# Ketopantoate hydroxymethyltransferase and a nanobody: reading an interface one mutation at a time

The target is ketopantoate hydroxymethyltransferase from Brevibacillus, possibly a single domain of it.

Target sequence: MLTDHLLEGQANALESAFYSAEVELDDKIVPVSLLKIRQSVDKVTFLIRLSASMTGIVTKCIVKDVNGQVVWEDCLQMEKPNREITLSIPIELQWKAGE

Starting nanobody, the first parent: QVQLQESGGGLVQAGGSLRLSCAASGGTSKISNMAWFRQAPGKAREFAAGILWSVPFTDYEDSVKGRFTISRDNAKNTMYLQMNSLKPEDTAVYYCAASVREDFIYFGYPDYYDYWGKGTQVTVSS

Folding the sequences together gives this model.
Amino acid sequence: MLTDHLLEGQANALESAFYSAEVELDDKIVPVSLLKIRQSVDKVTFLIRLSASMTGIVTKCIVKDVNGQVVWEDCLQMEKPNREITLSIPIELQWKAGE
Amino acid sequence: QVQLQESGGGLVQAGGSLRLSCAASGGTSKISNMAWFRQAPGKAREFAAGILWSVPFTDYEDSVKGRFTISRDNAKNTMYLQMNSLKPEDTAVYYCAASVREDFIYFGYPDYYDYWGKGTQVTVSS
Repeated sequence: MLTDHLLEGQANALESAFYSAEVELDDKIVPVSLLKIRQSVDKVTFLIRLSASMTGIVTKCIVKDVNGQVVWEDCLQMEKPNREITLSIPIELQWKAGE
Repeated sequence: QVQLQESGGGLVQAGGSLRLSCAASGGTSKISNMAWFRQAPGKAREFAAGILWSVPFTDYEDSVKGRFTISRDNAKNTMYLQMNSLKPEDTAVYYCAASVREDFIYFGYPDYYDYWGKGTQVTVSS
């Protein structure tokens, strides 16, 4: 039976893989802040904050690892208001026996 | 299907307080977050306050920070908005909204909310 120790190690690796975030705003790539909330040994929520001063059309949100490889992305069409918008990505890791 | 019912709106003098409630029913186990939006006369519907269901995260529109407090009662599936130090600018129809997205959400952006209440009027007189 896989232990909480192994699941914790996988969640730590996931947290490390979500290294930096950026958005495409009016066709330009702009870095954005990335926060991580560890809820348990196997669950983490990532929060990506589009600051209030960012206004325009957001067409992509991207998370990259330390090597610059894309690990998460969304394509959208947001008329960003003059207010902070927070992207919430809750991830729960599961391991199914025999897989 | 989730149904949302707002209550607690009304007429109040500037500086006064109101408490809005939003009761959720039908399929509520799938709710991932809830928010209050407001629409003043002649203006677009705008985010006022929101709360994520699974993590201790709340957010507020800048003009209401320090005056409004959002909270929830999971046993009753009810979200509350305590509004203090009300100003005439707070006059609006207040809408409760809920999202059932489990993978991700742009918190506070209206296109990502699946269910909406009919709204409750808040009028603040000077």

Both the complexes and the binding outcomes here are computed from models, not measured. Residues are numbered sequentially along each chain.

## V to F at position 55

V55 sits in the binder's CDR2, against the target's Q39 and T45. Does V to F at position 55 weaken or strengthen binding to the target?

Result: Weakens, with a large predicted loss. The model no longer settles on a trustworthy placement, so there are no new contacts to read. Perhaps the bulky ring is too large for a spot that valine fits. The parent stays.

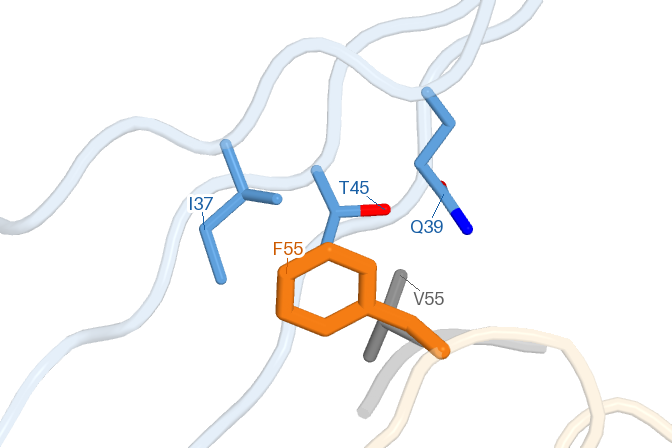
V to F at position 55, with the old side chain in gray, the new one in orange and target residues I37, Q39 and T45 in blue. Each close-up shows one of several predicted models, with close polar atoms joined by dashes; a bond that most other predictions lack is treated as absent in the text.

## G to D at position 108

G108, in CDR3, has no side chain to offer; its backbone hydrogen-bonds to the target's R83. Does G to D at position 108 improve binding, or is it a liability?

Result: It's a liability, and a large one by prediction. An acid near an arginine sounds attractive, yet the binder's placement becomes uncertain. A likely reason is size: any side chain here needs room that glycine does not. The parent stays.

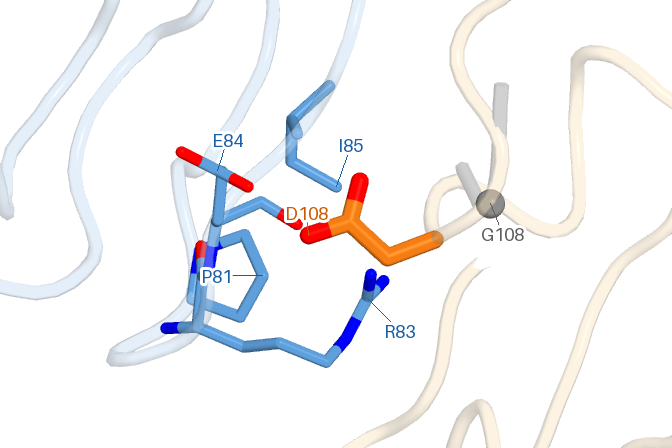
G to D at position 108, laid onto the earlier design's pose, with target residues P81, R83, E84 and I85.

## F to L at 104, I to L at 105, Y to W at 106

Three CDR3 neighbors change together. F104 packs against the target's W72, D74, L87 and I89. I105 pairs backbone to backbone with S88. Y106 hydrogen-bonds to D74 and lies over D74, L76, M78, I85 and L87. Rate this triple mutation as positive, negative, or null for affinity.

Result: Negative, most likely, by a clear predicted margin. L104 loses I89, while L105 keeps its backbone pairing. W106 gains L50 but gives up D74, including the hydrogen bond. That lost polar contact may matter, though the variant cannot say which mutation costs most. The parent stays.

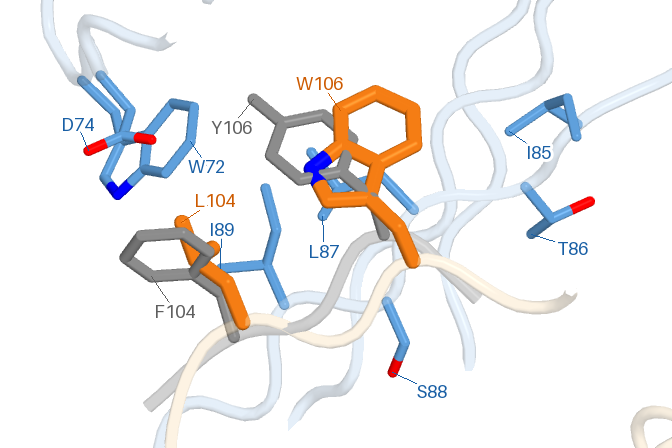
Y to W at position 106 and F to L at position 104, with target residues W72, D74, I85, T86, L87, S88 and I89.

## S to N at 54, D to L at 103, Y to F at 109

In CDR2, the backbone of S54 hydrogen-bonds to the target's Q39. In CDR3, D103 only grazes S88, I89 and P90, while Y109 packs on M78 and its side chain hydrogen-bonds to the backbone of E79. Does this trio weaken or strengthen binding to the target?

Result: Weakens, with a large predicted drop and no reliable placement. Phenylalanine cannot make tyrosine's side-chain hydrogen bond, which may contribute, but the three mutations cannot be separated. The parent stays.

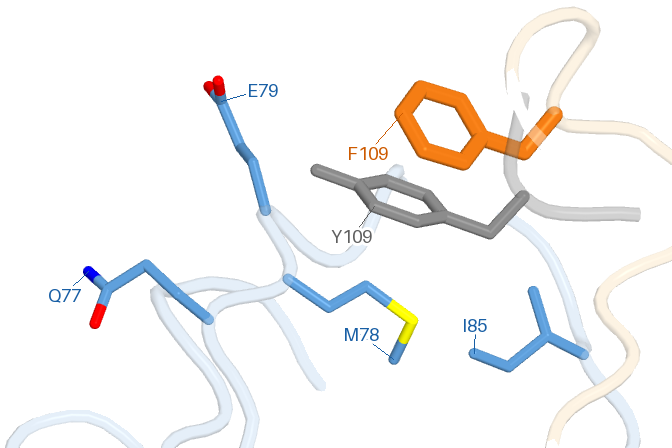
Y to F at position 109, with target residues Q77, M78, E79 and I85.

## V to L at 100, F to T at 104, F to L at 107

All three lie in CDR3. V100 has no steady contact with the target. F104 covers W72, D74, L87 and I89. F107 pairs backbone to backbone with T86 and also rests its ring there. Does this combination improve binding, or is it a liability?

Result: It's a liability, with a large predicted loss. T104 reaches only W72, and L107 keeps just the backbone pairing. Y106 loses its packing on D74 and I85, despite a new salt bridge from D59 to R49 and new packing of I105 on S88. The small, polar threonine probably covers the greasy surface poorly, but blame stays shared. The parent stays.

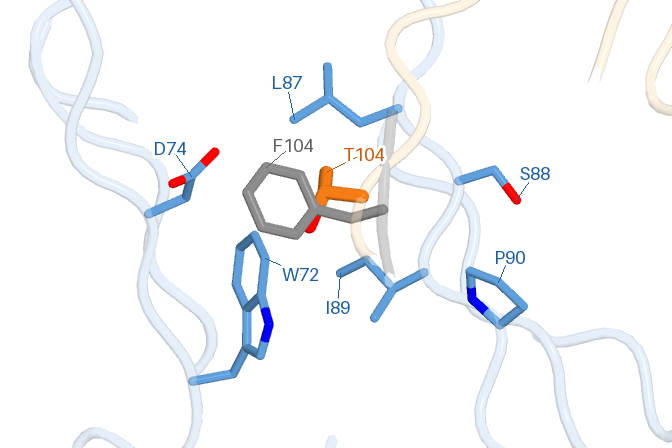
F to T at position 104, with target residues W72, D74, L87, S88, I89 and P90.

## F to A at 107, G to D at 108, Y to N at 109

This stretch of CDR3 holds F107, on T86; G108, whose backbone bonds to R83; and Y109, on M78 and the backbone of E79. Rate the triple mutation as positive, negative, or null for affinity.

Result: Negative, most likely, and by a large predicted margin. The placement is lost. G to D at position 108 is already costly alone, so this variant says little about the other two, although both swap a large ring for something small. The parent stays.

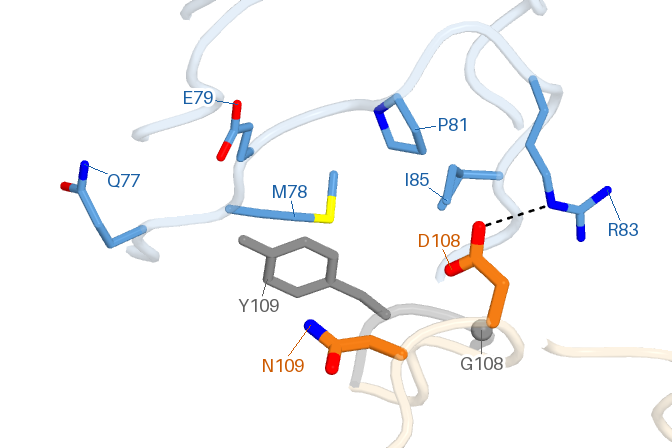
G to D at position 108 and Y to N at position 109, with target residues Q77, M78, E79, P81, R83 and I85.

## N to A at 33, S to R at 54, F to L at 107

N33, in CDR1, makes no steady contact with the target. The backbone of S54 bonds to Q39, and F107 pairs with T86 through its backbone while packing there too. Does this trio weaken or strengthen binding to the target?

Result: Strengthens, by a clear predicted margin, and the variant becomes the new parent. Yet A33 still has no steady contact, R54 keeps the same backbone bond, and L107 keeps the pairing but loses the packing. Y106 also stops packing on D74, though its hydrogen bond remains. The contacts don't explain the gain, and none of the three mutations can claim it.

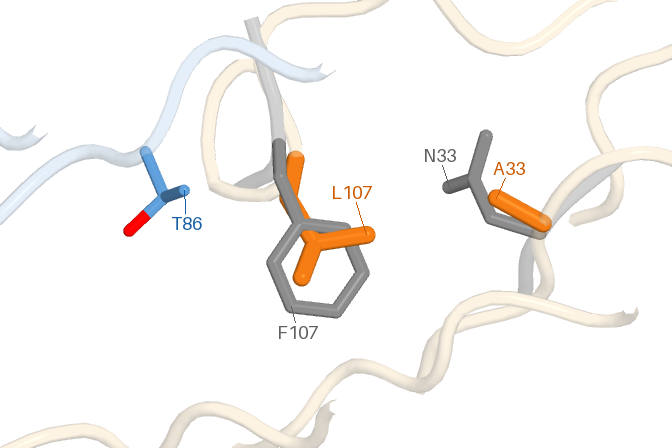
F to L at position 107 and N to A at position 33, with target residue T86.

## Y to R at position 112

Y112, late in CDR3, makes only marginal contact with the target's D74. Does Y to R at position 112 improve binding, or is it a liability?

Result: It's a liability, with a large predicted loss and no dependable placement. Charge alone would suggest the reverse, since arginine is positive and D74 negative. So slight a contact doesn't explain so large a fall. The parent stays.

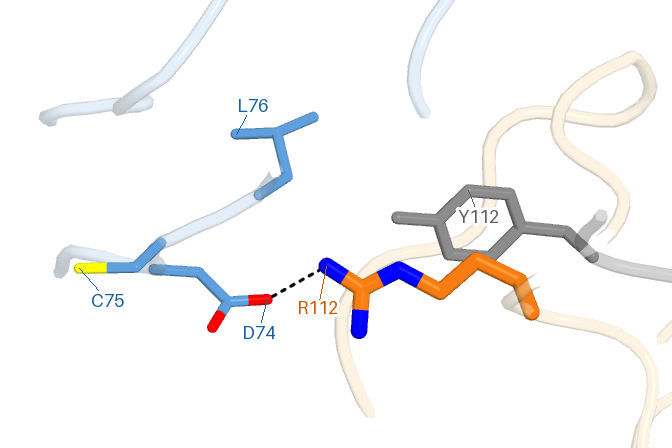
Y to R at position 112, with target residues D74, C75 and L76.

## G to W at position 108

Back to G108, whose backbone still hydrogen-bonds to R83. Now the newcomer is the largest side chain available. Rate G to W at position 108 as positive, negative, or null for affinity.

Result: Negative, most likely, with a large predicted loss. Again the model finds no placement it can stand behind. Aspartate and tryptophan share little except being bigger than glycine, which fits the idea that space is tight. The parent stays.

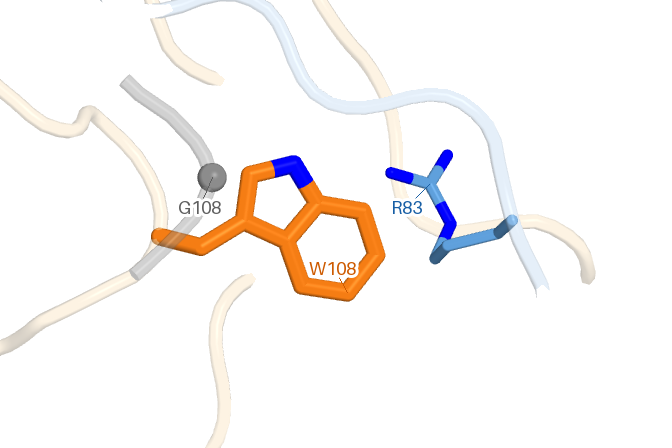
G to W at position 108, with target residue R83.

## R to D at 54, E to G at 102, F to I at 104

The backbone of R54 bonds to Q39, E102 skims P90, and F104 packs on W72, D74, L87 and I89. Does this trio weaken or strengthen binding to the target?

Result: Weakens, by a large predicted margin. D54 trades its bond to Q39 for a salt bridge with K43, G102 still skims P90, and I104 loses I89. Elsewhere L107 gains packing on T86, while E61 leaves R83. Isoleucine is greasy but lacks the flat ring, a possible cost that this combination cannot isolate. The parent stays.

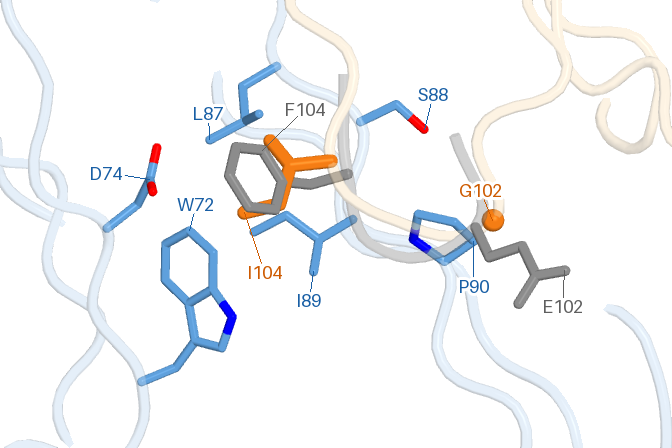
F to I at position 104 and E to G at position 102, with target residues W72, D74, L87, S88, I89 and P90.

## R to Y at 54, F to P at 57, Y to M at 106

In CDR2, R54 holds Q39 by its backbone and F57 packs on L47 and T86. In CDR3, Y106 bonds to D74 and covers L76, M78, I85 and L87. Does this trio improve binding, or is it a liability?

Result: It's a liability, and a large one by prediction. Y54 just brushes Q39, P57 swaps T86 for I37, and M106 loses both D74 and I85. D59 and Y109 gain hydrogen bonds to the backbones of T86 and E79, but E61 leaves R83 and L107 loses its pairing with T86. Methionine cannot replace tyrosine's hydrogen bond to D74, one plausible cost among several. The parent stays.

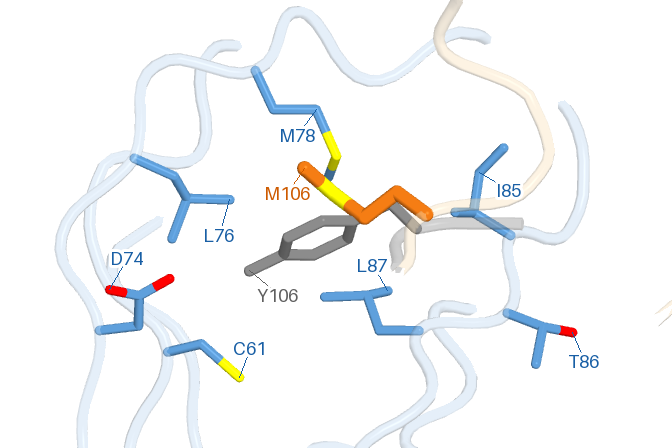
Y to M at position 106, with target residues C61, D74, L76, M78, I85, T86 and L87.

## F to L at 57, F to Y at 104, G to V at 108

F57 packs on L47 and T86, F104 on W72, D74, L87 and I89, and the backbone of G108 bonds to R83. Rate this combination as positive, negative, or null for affinity.

Result: Negative, most likely, by a clear predicted margin. Y104 keeps every contact and adds a hydrogen bond to D74, but L57 loses T86 and V108 trades its R83 bond for packing on I85. D59 and Y60 pick up R83 as F47 and E61 let go, and Y109 bonds to the backbone of E79. The added side chain at 108 may again be a burden, though its share is unknown. The parent stays.

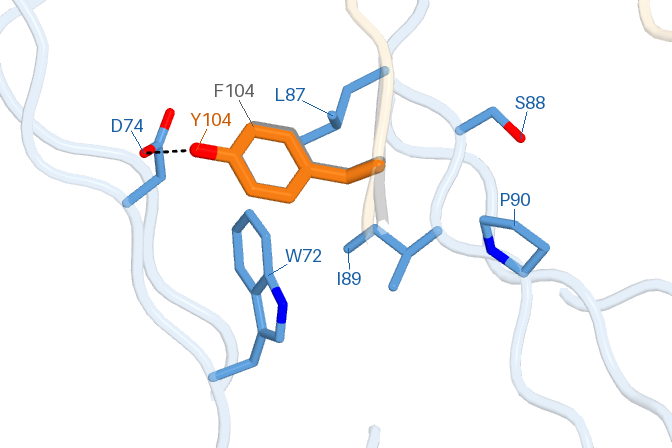
F to Y at position 104, with target residues W72, D74, L87, S88, I89 and P90.

## L to F at position 52

L52, in CDR2, packs on the target's S88. Does L to F at position 52 weaken or strengthen binding to the target?

Result: Weakens, with a large predicted loss and no firm placement. Both side chains are greasy, so size and shape are the likelier problem. The parent stays.

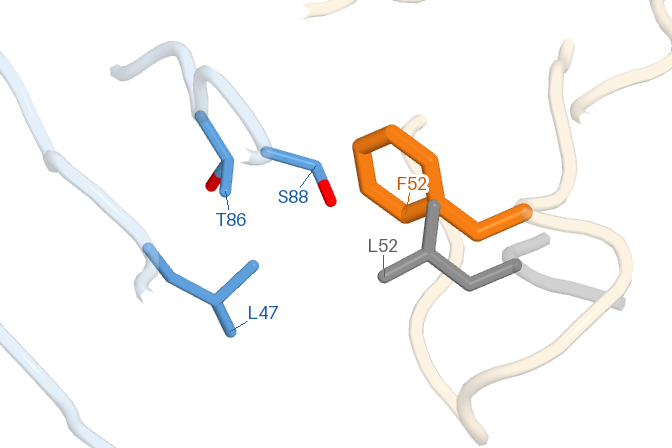
L to F at position 52, with target residues L47, T86 and S88.

## Y to L at position 109

In the current parent, Y109 packs on M78, without the earlier bond to E79. Does Y to L at position 109 improve binding, or is it a liability?

Result: It improves binding, by a clear predicted margin, and becomes the new parent. L109 packs on both M78 and I85, while Y106 gives up M78. Leucine is a natural partner for two greasy side chains, and as the only mutation, it owns this gain.

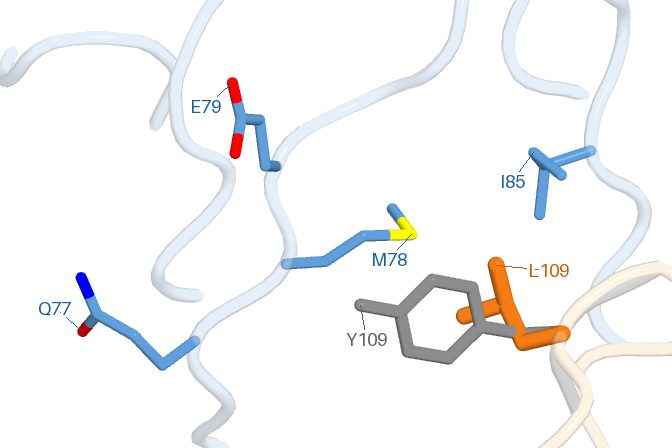
Y to L at position 109, with target residues Q77, M78, E79 and I85.

## D to N at 59, Y to M at 106, G to I at 108

D59, in CDR2, hydrogen-bonds to T86 but sits near the like-charged E84. Y106 bonds to D74 and packs on L76, I85 and L87; the backbone of G108 bonds to R83. Rate this trio as positive, negative, or null for affinity.

Result: Negative, most likely, by a large predicted margin, with the placement lost. Asparagine would remove the like charge, but any benefit is hidden beneath the other changes. The parent stays.

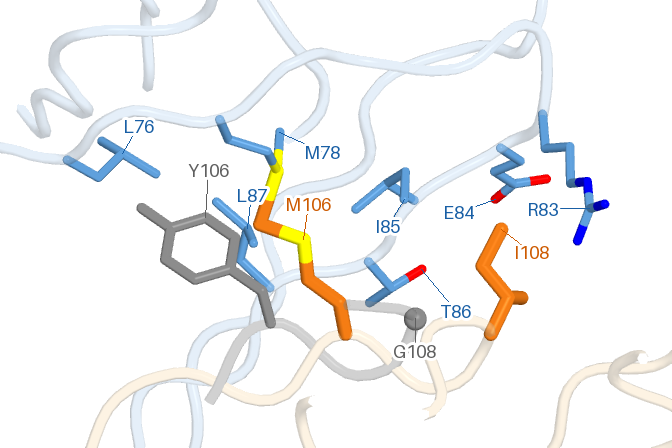
Y to M at position 106 and G to I at position 108, with target residues L76, M78, R83, E84, I85, T86 and L87.

## Y to N at position 106

Now Y106 changes alone, with its bond to D74 and its packing on L76, I85 and L87 at stake. Does Y to N at position 106 weaken or strengthen binding to the target?

Result: Weakens, with a large predicted loss and no credible placement. Asparagine is polar but small, and probably cannot cover the greasy trio. The parent stays.

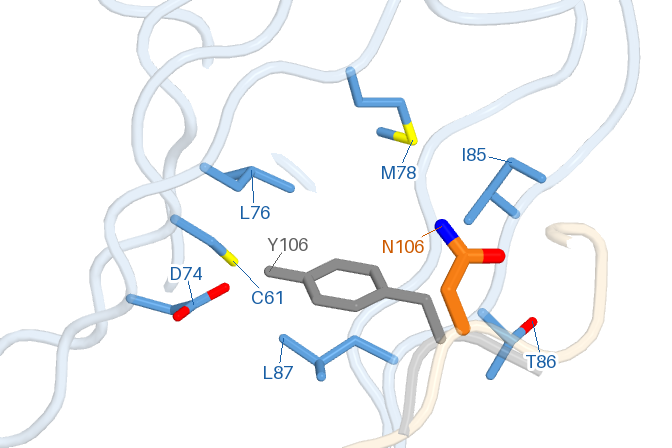
Y to N at position 106, laid onto the earlier design's pose, with target residues C61, D74, L76, M78, I85, T86 and L87.

## Y to R at position 106

Same tyrosine, same contacts, but now a long, positive side chain facing D74. Does Y to R at position 106 improve binding, or is it a liability?

Result: It's a liability, again a large one by prediction, and the placement dissolves. Charge attraction to D74 is evidently not enough in the model; arginine lacks the aromatic ring that rests on L76, I85 and L87. The parent stays.

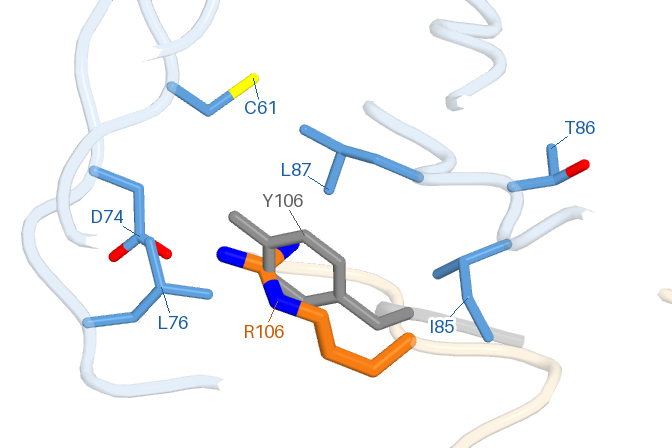
Y to R at position 106, laid onto the earlier design's pose, with target residues C61, D74, L76, I85, T86 and L87.

## The best design

The last parent is the overall best by prediction. It carries N to A at 33, S to R at 54, F to L at 107 and Y to L at 109.

Final nanobody: QVQLQESGGGLVQAGGSLRLSCAASGGTSKISAMAWFRQAPGKAREFAAGILWRVPFTDYEDSVKGRFTISRDNAKNTMYLQMNSLKPEDTAVYYCAASVREDFIYLGLPDYYDYWGKGTQVTVSS

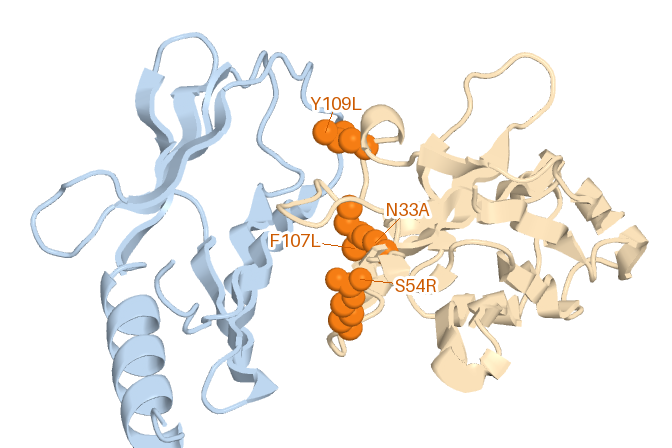
The whole final complex, with the target in pale blue, the binder in pale orange and the side chains that differ from the start as orange spheres.

## What this target wants from a binder

The predictions favor a CDR3 that lies along the target's strand at T86 and S88, paired through the backbones of L107 and I105. Beside it, position 106 wants a tyrosine: a ring for L76, I85 and L87, plus a hydrogen bond to D74. Asparagine and arginine each fail there alone, and tryptophan and methionine appear only in losing combinations.

Position 109 favors a greasy, flexible leucine against M78 and I85. Position 108 favors glycine, whose backbone reaches R83; aspartate and tryptophan each fail alone, and valine and isoleucine fare no better in company. Position 104 seems to suit phenylalanine over W72, L87 and I89, but every alternative arrives with other mutations, so that stays tentative.

In CDR2, keep V55 beside Q39 and T45, and L52 beside S88; enlarging either to phenylalanine is predicted to cost dearly. F57, on L47 and T86, looks worth keeping, though it is never tested alone. Avoid, above all, adding bulk at tight positions or trusting charge to replace a well-packed ring.